Mutational analysis of a minibinder against a Rothia N-acetyltransferase

The target was an N-acetyltransferase from Rothia.

Target sequence: MHTHALSPETPADTAEIRDLLLATFETSYEADLVDALRDNPNAWEPGISLTARDTVTGALVGYVLISRCWVGSWPAYALAPLAVHPDYQGRGVGTALAGEALARAAASAQVSNAPTSLLVLGEPAYYSRFGFEGAARHGVRAVIDGIEPAALAEALQLVNLTPDYPPISGEVTWPAEYDLDQGDDL

Starting binder sequence: MREEEERRRASFELAKEILSEGFGDFGDAIEEVLERAEESDDDDNVKVEFEYEDYQFTLKVKFGFLFVKNKPNDFSIVVDIADLRER

Folding the sequences together gives this model.
């Protein structure tokens, strides 16, 4: 039986989180993004940063971050990254992390001035199980340098954390840390 | 607040130990939450709360997983339900 412990990140976790992201993604972009966001309170707080660890070995096997972005003038949440160590994929770790992060974001949306929408860039078939739907349906759109507009519109999804109220709409503004240079001219 | 933090850590380690050895003394609560999940049309509200060795636990079933949470909800131990059924 495989069990995983999901818990908020601690300062002691940051080096392991970076190593996990470097092992999971093709470039250092995601690792650099998380480290940079952690140093920007306007982007980091209020946020949800969760580790997944194998309960037997204590190995860090997954990570999810929900941090701040904006839709028009309204605060929103952005889910990025969602990572599962290559050796632990296919065991549902990513689904458990995303589900728990969503539950915590939904709970926080009951607090005054908390974000009420959560955005993700990802495969619609994967995220639809969590209630995400195409962001364009609600008039939410984004521009990210280096991503084709049609591909971005297809991947950008939103879930309304306060379903009794209309979702927010407008253009997405990301923290400046999203514009990290990944060129190979170094 | 140190005593409360130590109690939360102890309940986490207890739940982890019981689940790694295969249900243990959590068995009745796990059966109840799984039964409710099979009968429910609303996955978001299926939970069982119980007390074990003076610790408070919440069991939830969602997305094909059993979540074992303590109060306050600051950690979750997650088990794939398919792995439970192989026992």
């Amino acid at each position: 039986m495989h069990t995983h412990a999901l818990s908020p990140e601690t300062p002691a976790d940051t080096a392991e989180i970076r190593d996990l992201l470097l092992a999971t993604f093709e470039t250092s972009y995601e690792a650099d993004l998380v480290d940079a966001l952690r140093d920007n309170p306007n982007a980091w707080e209020p946020g949800i940063s969760l580790t997944a660890r194998d309960t037997v070995t204590g190995a860090l096997v997954g990570y999810v971050l929900i941090s701040r972005c904006w839709v028009g003038s309204w605060p929103a949440y952005a889910l990025a990254p969602l990572a599962v160590h290559p050796d632990y994929q296919g065991r549902g770790v990513g689904t458990a992390l995303a589900g728990e992060a969503l539950a915590r974001a939904a709970a926080s949306a009951q607090v005054s001035n908390a974000p009420t929408s959560l955005l993700v860039l990802g495969e619609p078939a994967y995220y639809s199980r969590f209630g995400f739907e195409g962001a364009a349906r609600h008039g939410v759109r984004a521009v990210i340098d280096g991503i084709e507009p049609a591909a971005l519109a297809e991947a950008l999804q939103l879930v309304n954390l306060t379903p009794d109220y209309p979702p927010i709409s407008g253009e997405v503004t990301w923290p400046a840390e999203y514009d990290l240079d990944q060129g190979d001219d170094l | 607040m140190r005593e409360e933090e130590e109690r939360r850590r102890a309940s986490f380690e207890l739940a982890k130990e019981i689940l790694s050895e295969g249900f243990g003394d959590f068995g009745d609560a796990i059966e109840e939450v799984l039964e409710r999940a099979e009968e429910s049309d609303d996955d978001d509200n299926v939970k069982v709360e119980f007390e074990y060795e003076d610790y408070q636990f919440t069991l939830k079933v969602k997305f094909g997983f059993l979540f074992v949470k303590n109060k306050p909800n600051d950690f979750s131990i997650v088990v794939d339900i398919a792995d439970l059924r192989e026992r």

All structures and mutational effects described here were predicted computationally, and none was confirmed by experiment.

The R2T/K62R mutant had higher predicted affinity than the starting binder and became the baseline. Binder position 2 made no stable target contact with either residue. In the second strand, K62 had also lacked a partner, whereas R62 just reached target A103, and elsewhere binder D83 gained contact with target M1. These additions may have helped, but the two mutations were not assessed separately.

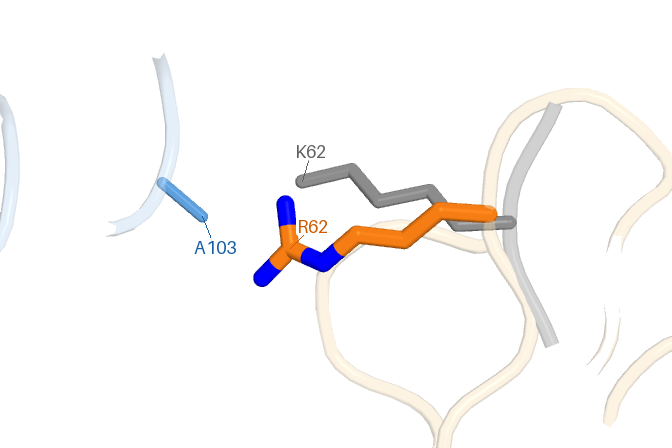
K62R near target A103, with the old side chain in gray, the new one in orange and the target in blue. Throughout, dashed lines are the polar contacts of just the one model drawn; the text follows the consensus of the predictions, so the two can differ.

For K69H/V78Y, predicted affinity was much lower. Binder K69 had formed a salt bridge with target E100, while V78 had paired its backbone with target H4 and rested against target L6. The mutant could not be placed reliably on the target, so lost charge pairing and crowding by tyrosine remained only possible explanations.

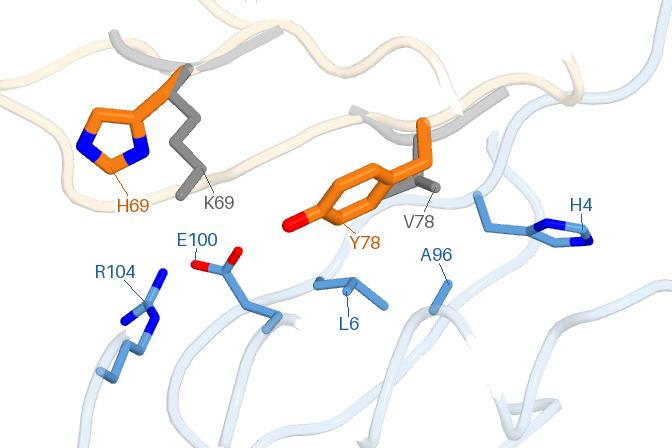
K69H/V78Y with target H4, L6, A96, E100 and R104.

S76L/V78Y lowered predicted affinity. Both positions lay in the binder's fourth strand, where S76 and V78 had made backbone hydrogen bonds to target L6 and H4, respectively, and S76 had also bonded to target E100. No dependable binding mode emerged, but two larger side chains may have hindered this strand pairing.

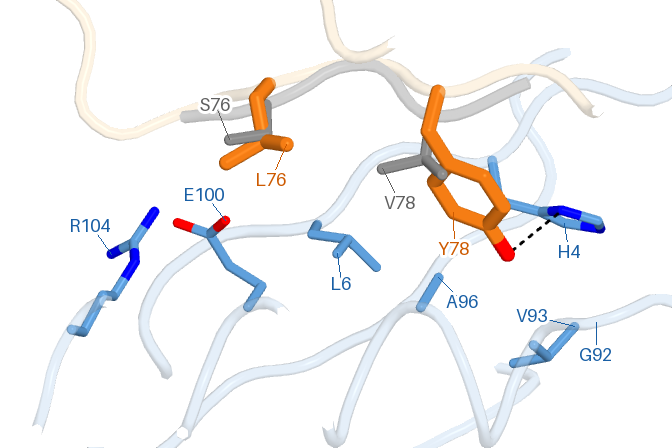
S76L/V78Y with target residues including H4, L6, A96 and E100.

With F63V/F67W, predicted affinity fell far below the baseline. Binder F63, in a loop, had lain against target G99 and F130, and F67, in the third strand, against target A96. Shrinking one side chain and enlarging the other plausibly spoiled the fit to this helical surface, although the mutant's placement was uncertain.

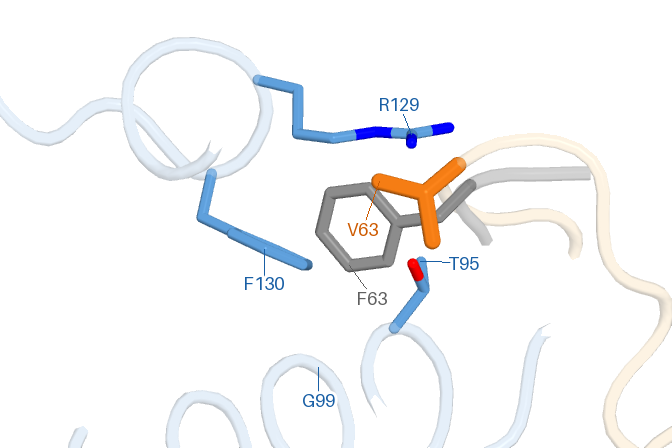
F63V with target T95, G99, R129 and F130.

D74K/F75Y gave much lower predicted affinity. In the fourth strand, D74 had shared a backbone hydrogen bond with target R104, and F75 had contacted target S7. Lysine may have been repelled by the arginine, but the modelled complex was too uncertain to show this.

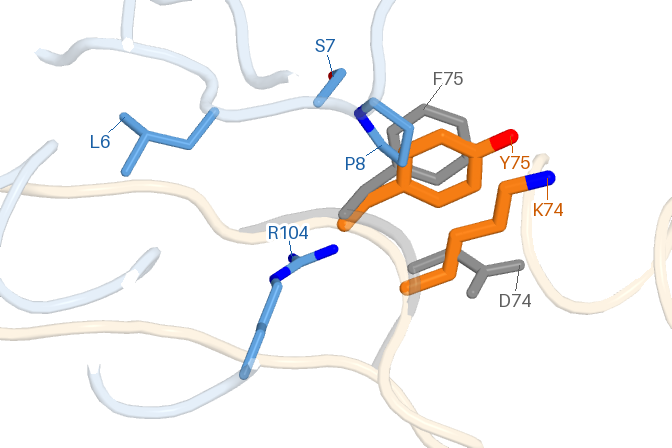
D74K/F75Y with target L6, S7, P8 and R104.

F63R/I77S sharply lowered predicted affinity. It put a charge in place of the ring that had met target G99 and F130, and a small polar residue in place of an isoleucine that had grazed target T3, H4, A5 and T55. Lost hydrophobic packing was a plausible cause, though no reliable arrangement of the chains was obtained.

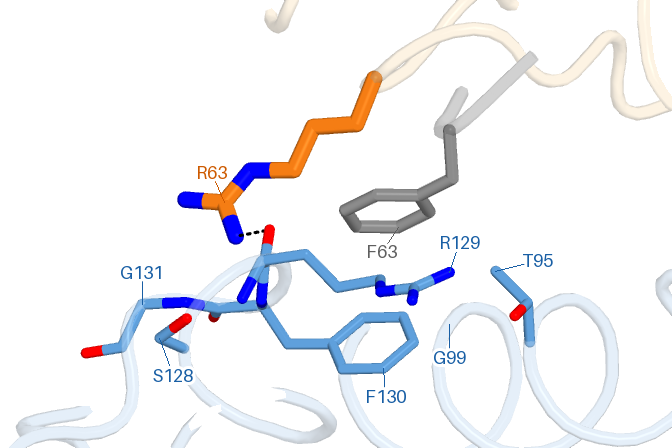
F63R with target residues including T95, G99, R129 and F130.

For R8Q/F67Y, predicted affinity was higher, and both mutations were carried forward. Position 8, in the binder's first helix, had no persistent target contact before or after. Whereas F67 had simply rested on target A96, Y67 hydrogen-bonded to that residue's backbone and lay against target E100. Binder D74 also gained contact with target P8, although K69 came near the like-charged target R104. The tyrosine hydroxyl offered a reasonable explanation, adding a polar bond while keeping the ring, but its effect was not isolated.

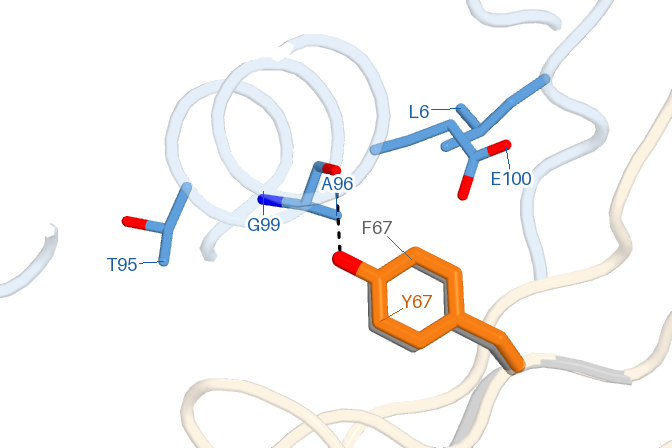
F67Y with target L6, T95, A96, G99 and E100.

V78A left predicted affinity essentially unchanged and was not retained. Alanine kept the backbone bond to target H4 and the contact with target L6 but lost target A96, while binder Y67 gained contact with L6. This suggested that position 78 served mainly through its backbone and needed little side-chain bulk.

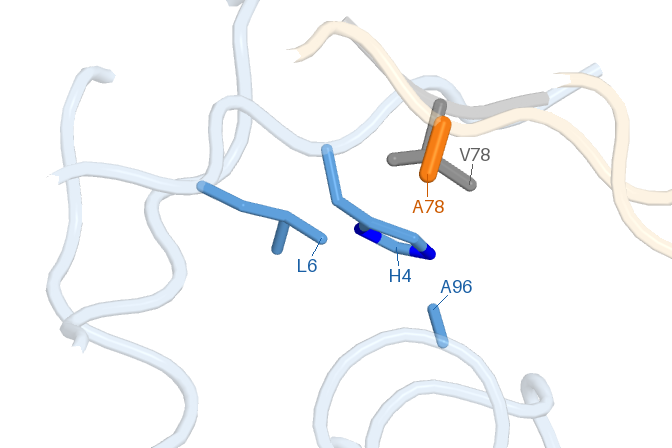
V78A with target H4, L6 and A96.

The F63K/D80Y mutant had far lower predicted affinity. Lysine replaced the ring that had contacted target G99 and F130, while D80, in the fourth strand, had only brushed target H2. The change at 63 thus seemed the likelier cause, but the mutant's contacts could not be established.

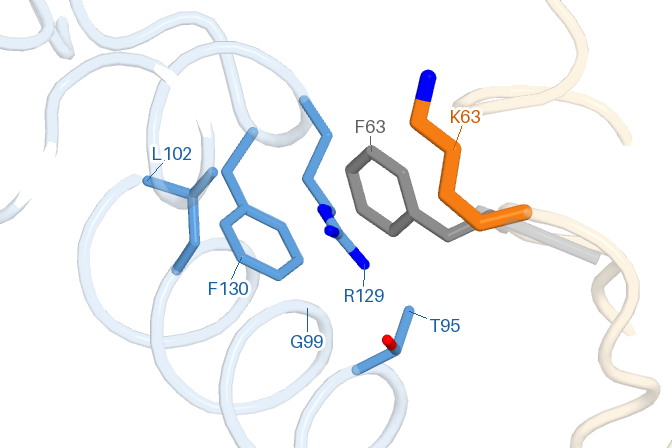
F63K with target T95, G99, L102, R129 and F130.

F63Q alone lowered predicted affinity. Glutamine still touched target F130 and added a hydrogen bond to the backbone of target R129, but no longer met target G99. Binder F65 and D74 also lost contact with target A96 and P8, respectively. The new polar bond apparently could not make up for the flat ring, which suited the surface left open by a glycine.

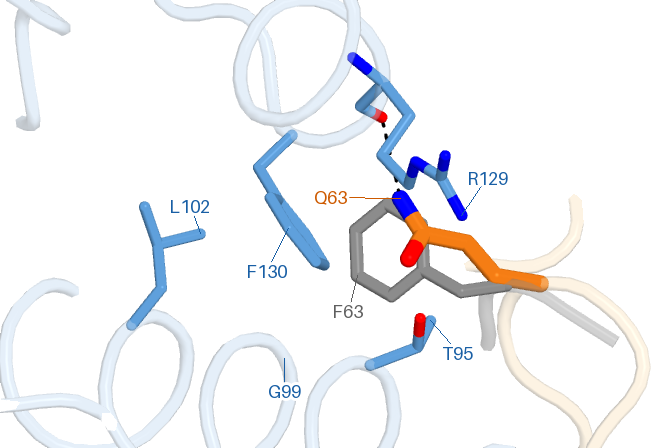
F63Q with target T95, G99, L102, R129 and F130.

With K69F/D83A, predicted affinity was lower than the baseline. F69, in the third strand, lay against target E100 but could not form the lysine's salt bridge. A83, in the third helix, kept contact with target M1, which binder L84 now also touched. Losing the salt bridge may have outweighed the relief of repulsion from target R104.

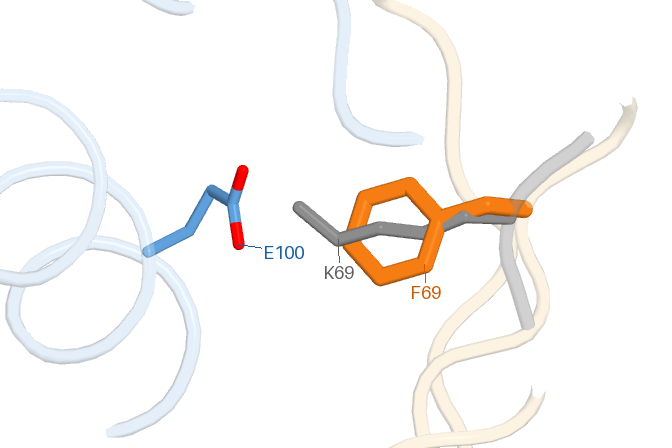
K69F with target E100.

E4A/L19V gave higher predicted affinity and became the baseline. Both positions were in the binder's first helix, where neither E4 nor A4 consistently reached the target. L19 had only skimmed target M1, whereas V19 settled against target T3. The shorter, branched side chain may have fitted the target's N-terminal segment better, though a contribution from E4A could not be excluded.

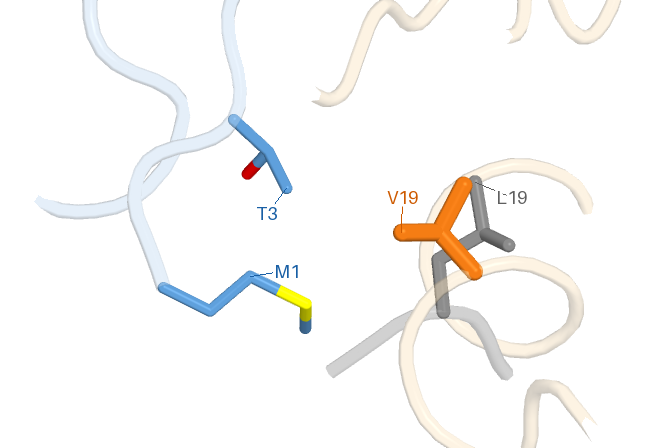
L19V with target M1 and T3.

For R62H/F63Y, predicted affinity was much lower. In this baseline, R62 formed a salt bridge with target E100 and contacted target A103; histidine lost both and met target G99 instead. Y63 kept target G99 and F130 but lost the phenylalanine's contact with target T95, and binder I77 parted from target T55. The missing salt bridge probably contributed, although the tyrosine may also have been unfavorable.

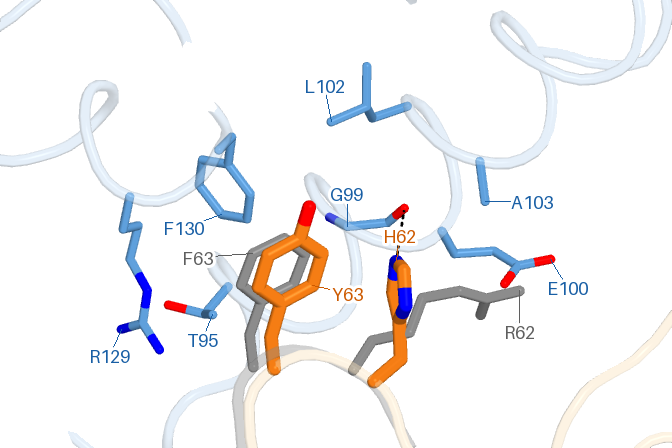
R62H/F63Y with target residues including T95, G99, E100, A103 and F130.

F12P/L84I resulted in lower predicted affinity. Proline lost the contact that F12 had made with target A5, and binder I77 lost target T55, while position 84 stayed in marginal contact with target M1. Besides removing a ring, proline, which lacks a backbone amide hydrogen, may have disturbed the first helix.

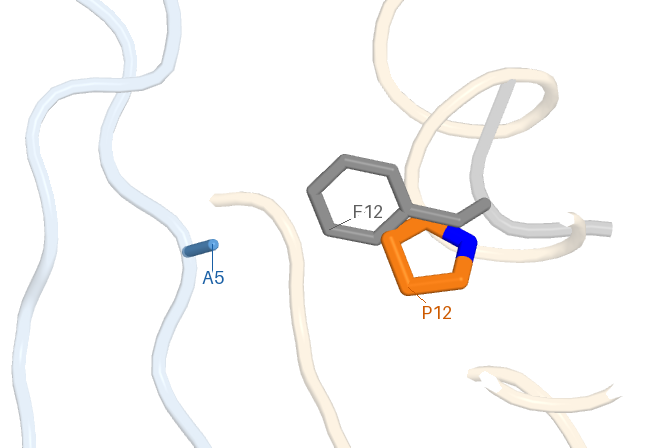
F12P with target A5.

The single mutation F57L raised predicted affinity and was retained. Neither residue at this second-strand position made a stable target contact. Elsewhere, binder E5 gained target T10 and F12 gained target T55 and G58, while K16 lost target T55 and I77 lost target A5 and T55. Direct contacts did not explain the gain, which may have arisen from a shift of the first helix.

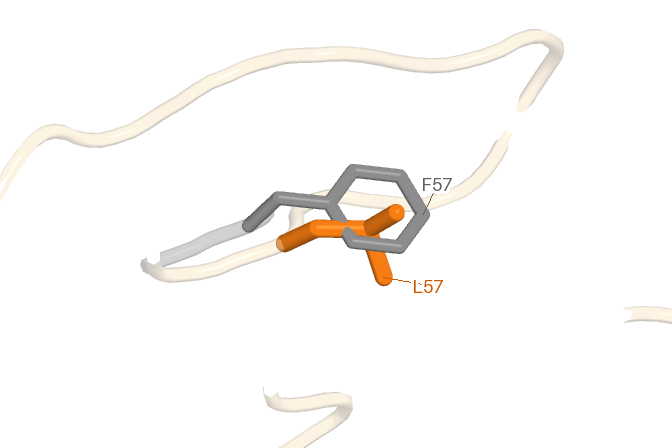
F57L, with no target residue close enough to be drawn.

S76A/D80E had lower predicted affinity than the baseline. A76 preserved the backbone bond to target L6, and E80, like D80, scarcely reached target H2. Binder Q8 gained contacts with target P8 and T10, and F65 with target A96. However, binder F23 lost target T3, and D74 lost both target P8 and a salt bridge with target R104, suggesting an indirect cost.

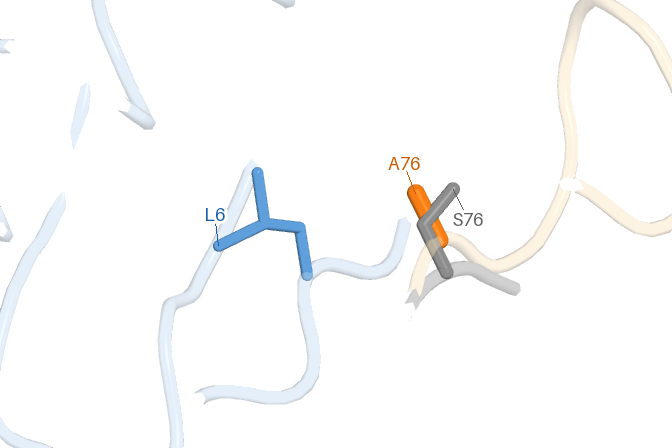
S76A with target L6.

R62F/F75L lowered predicted affinity greatly. F62 lay against target G99 and A103 but gave up the salt bridge with target E100. F75 had been seated on target A5 and S7, whereas L75 only grazed these and target L6. New contacts of binder Q8 with target T10 and Y67 with target E100, and the separation of binder K69 from target R104, apparently did not compensate.

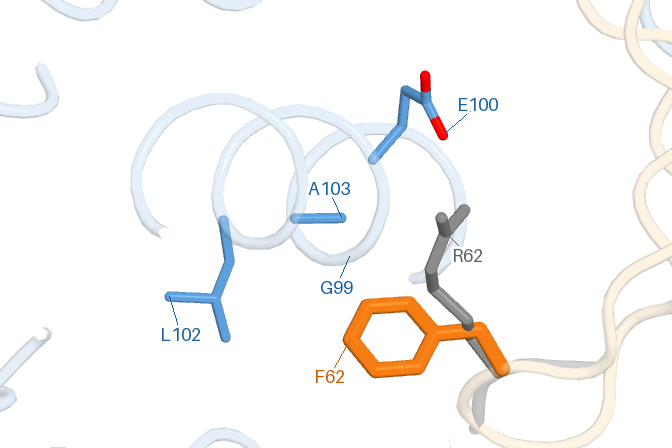
R62F with target G99, E100, L102 and A103.

The best design carried R2T/E4A/R8Q/L19V/F57L/K62R/F67Y. Its predicted affinity was much higher than that of the starting binder, and its interface was modelled with confidence.

Final binder sequence: MTEAEERQRASFELAKEIVSEGFGDFGDAIEEVLERAEESDDDDNVKVEFEYEDYQLTLKVRFGFLYVKNKPNDFSIVVDIADLRER

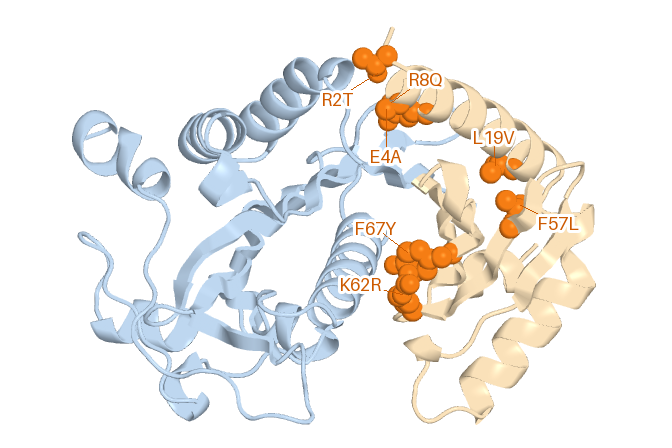
The final complex, with the target in pale blue, the binder in pale orange and side chains that differ from the start as orange spheres.

Overall, the predictions favored a binder whose fourth strand paired with target H4 and L6 through the backbones of positions 78 and 76. Valine or alanine served at 78, with serine retained at 76 and phenylalanine at 75. Against the target's helices, they favored phenylalanine at 63 on G99 and F130, tyrosine at 67 bonded to A96, and complementary charges, with binder R62 and K69 facing target E100 and binder D74 facing target R104. In the first helix, hydrophobic F12 and V19 covered target A5, T3 and T55, and leucine was preferred to phenylalanine at 57, away from the interface. Binder F23, F65 and V79 also supplied nonpolar contacts but were never varied.

The predictions disfavored polar or charged residues at binder position 63, tyrosine at 78, proline at 12, loss of positive charge at 62 or 69, and charge reversal at 74. Of these, only F63Q was examined alone, so the other cautions rested on double mutants.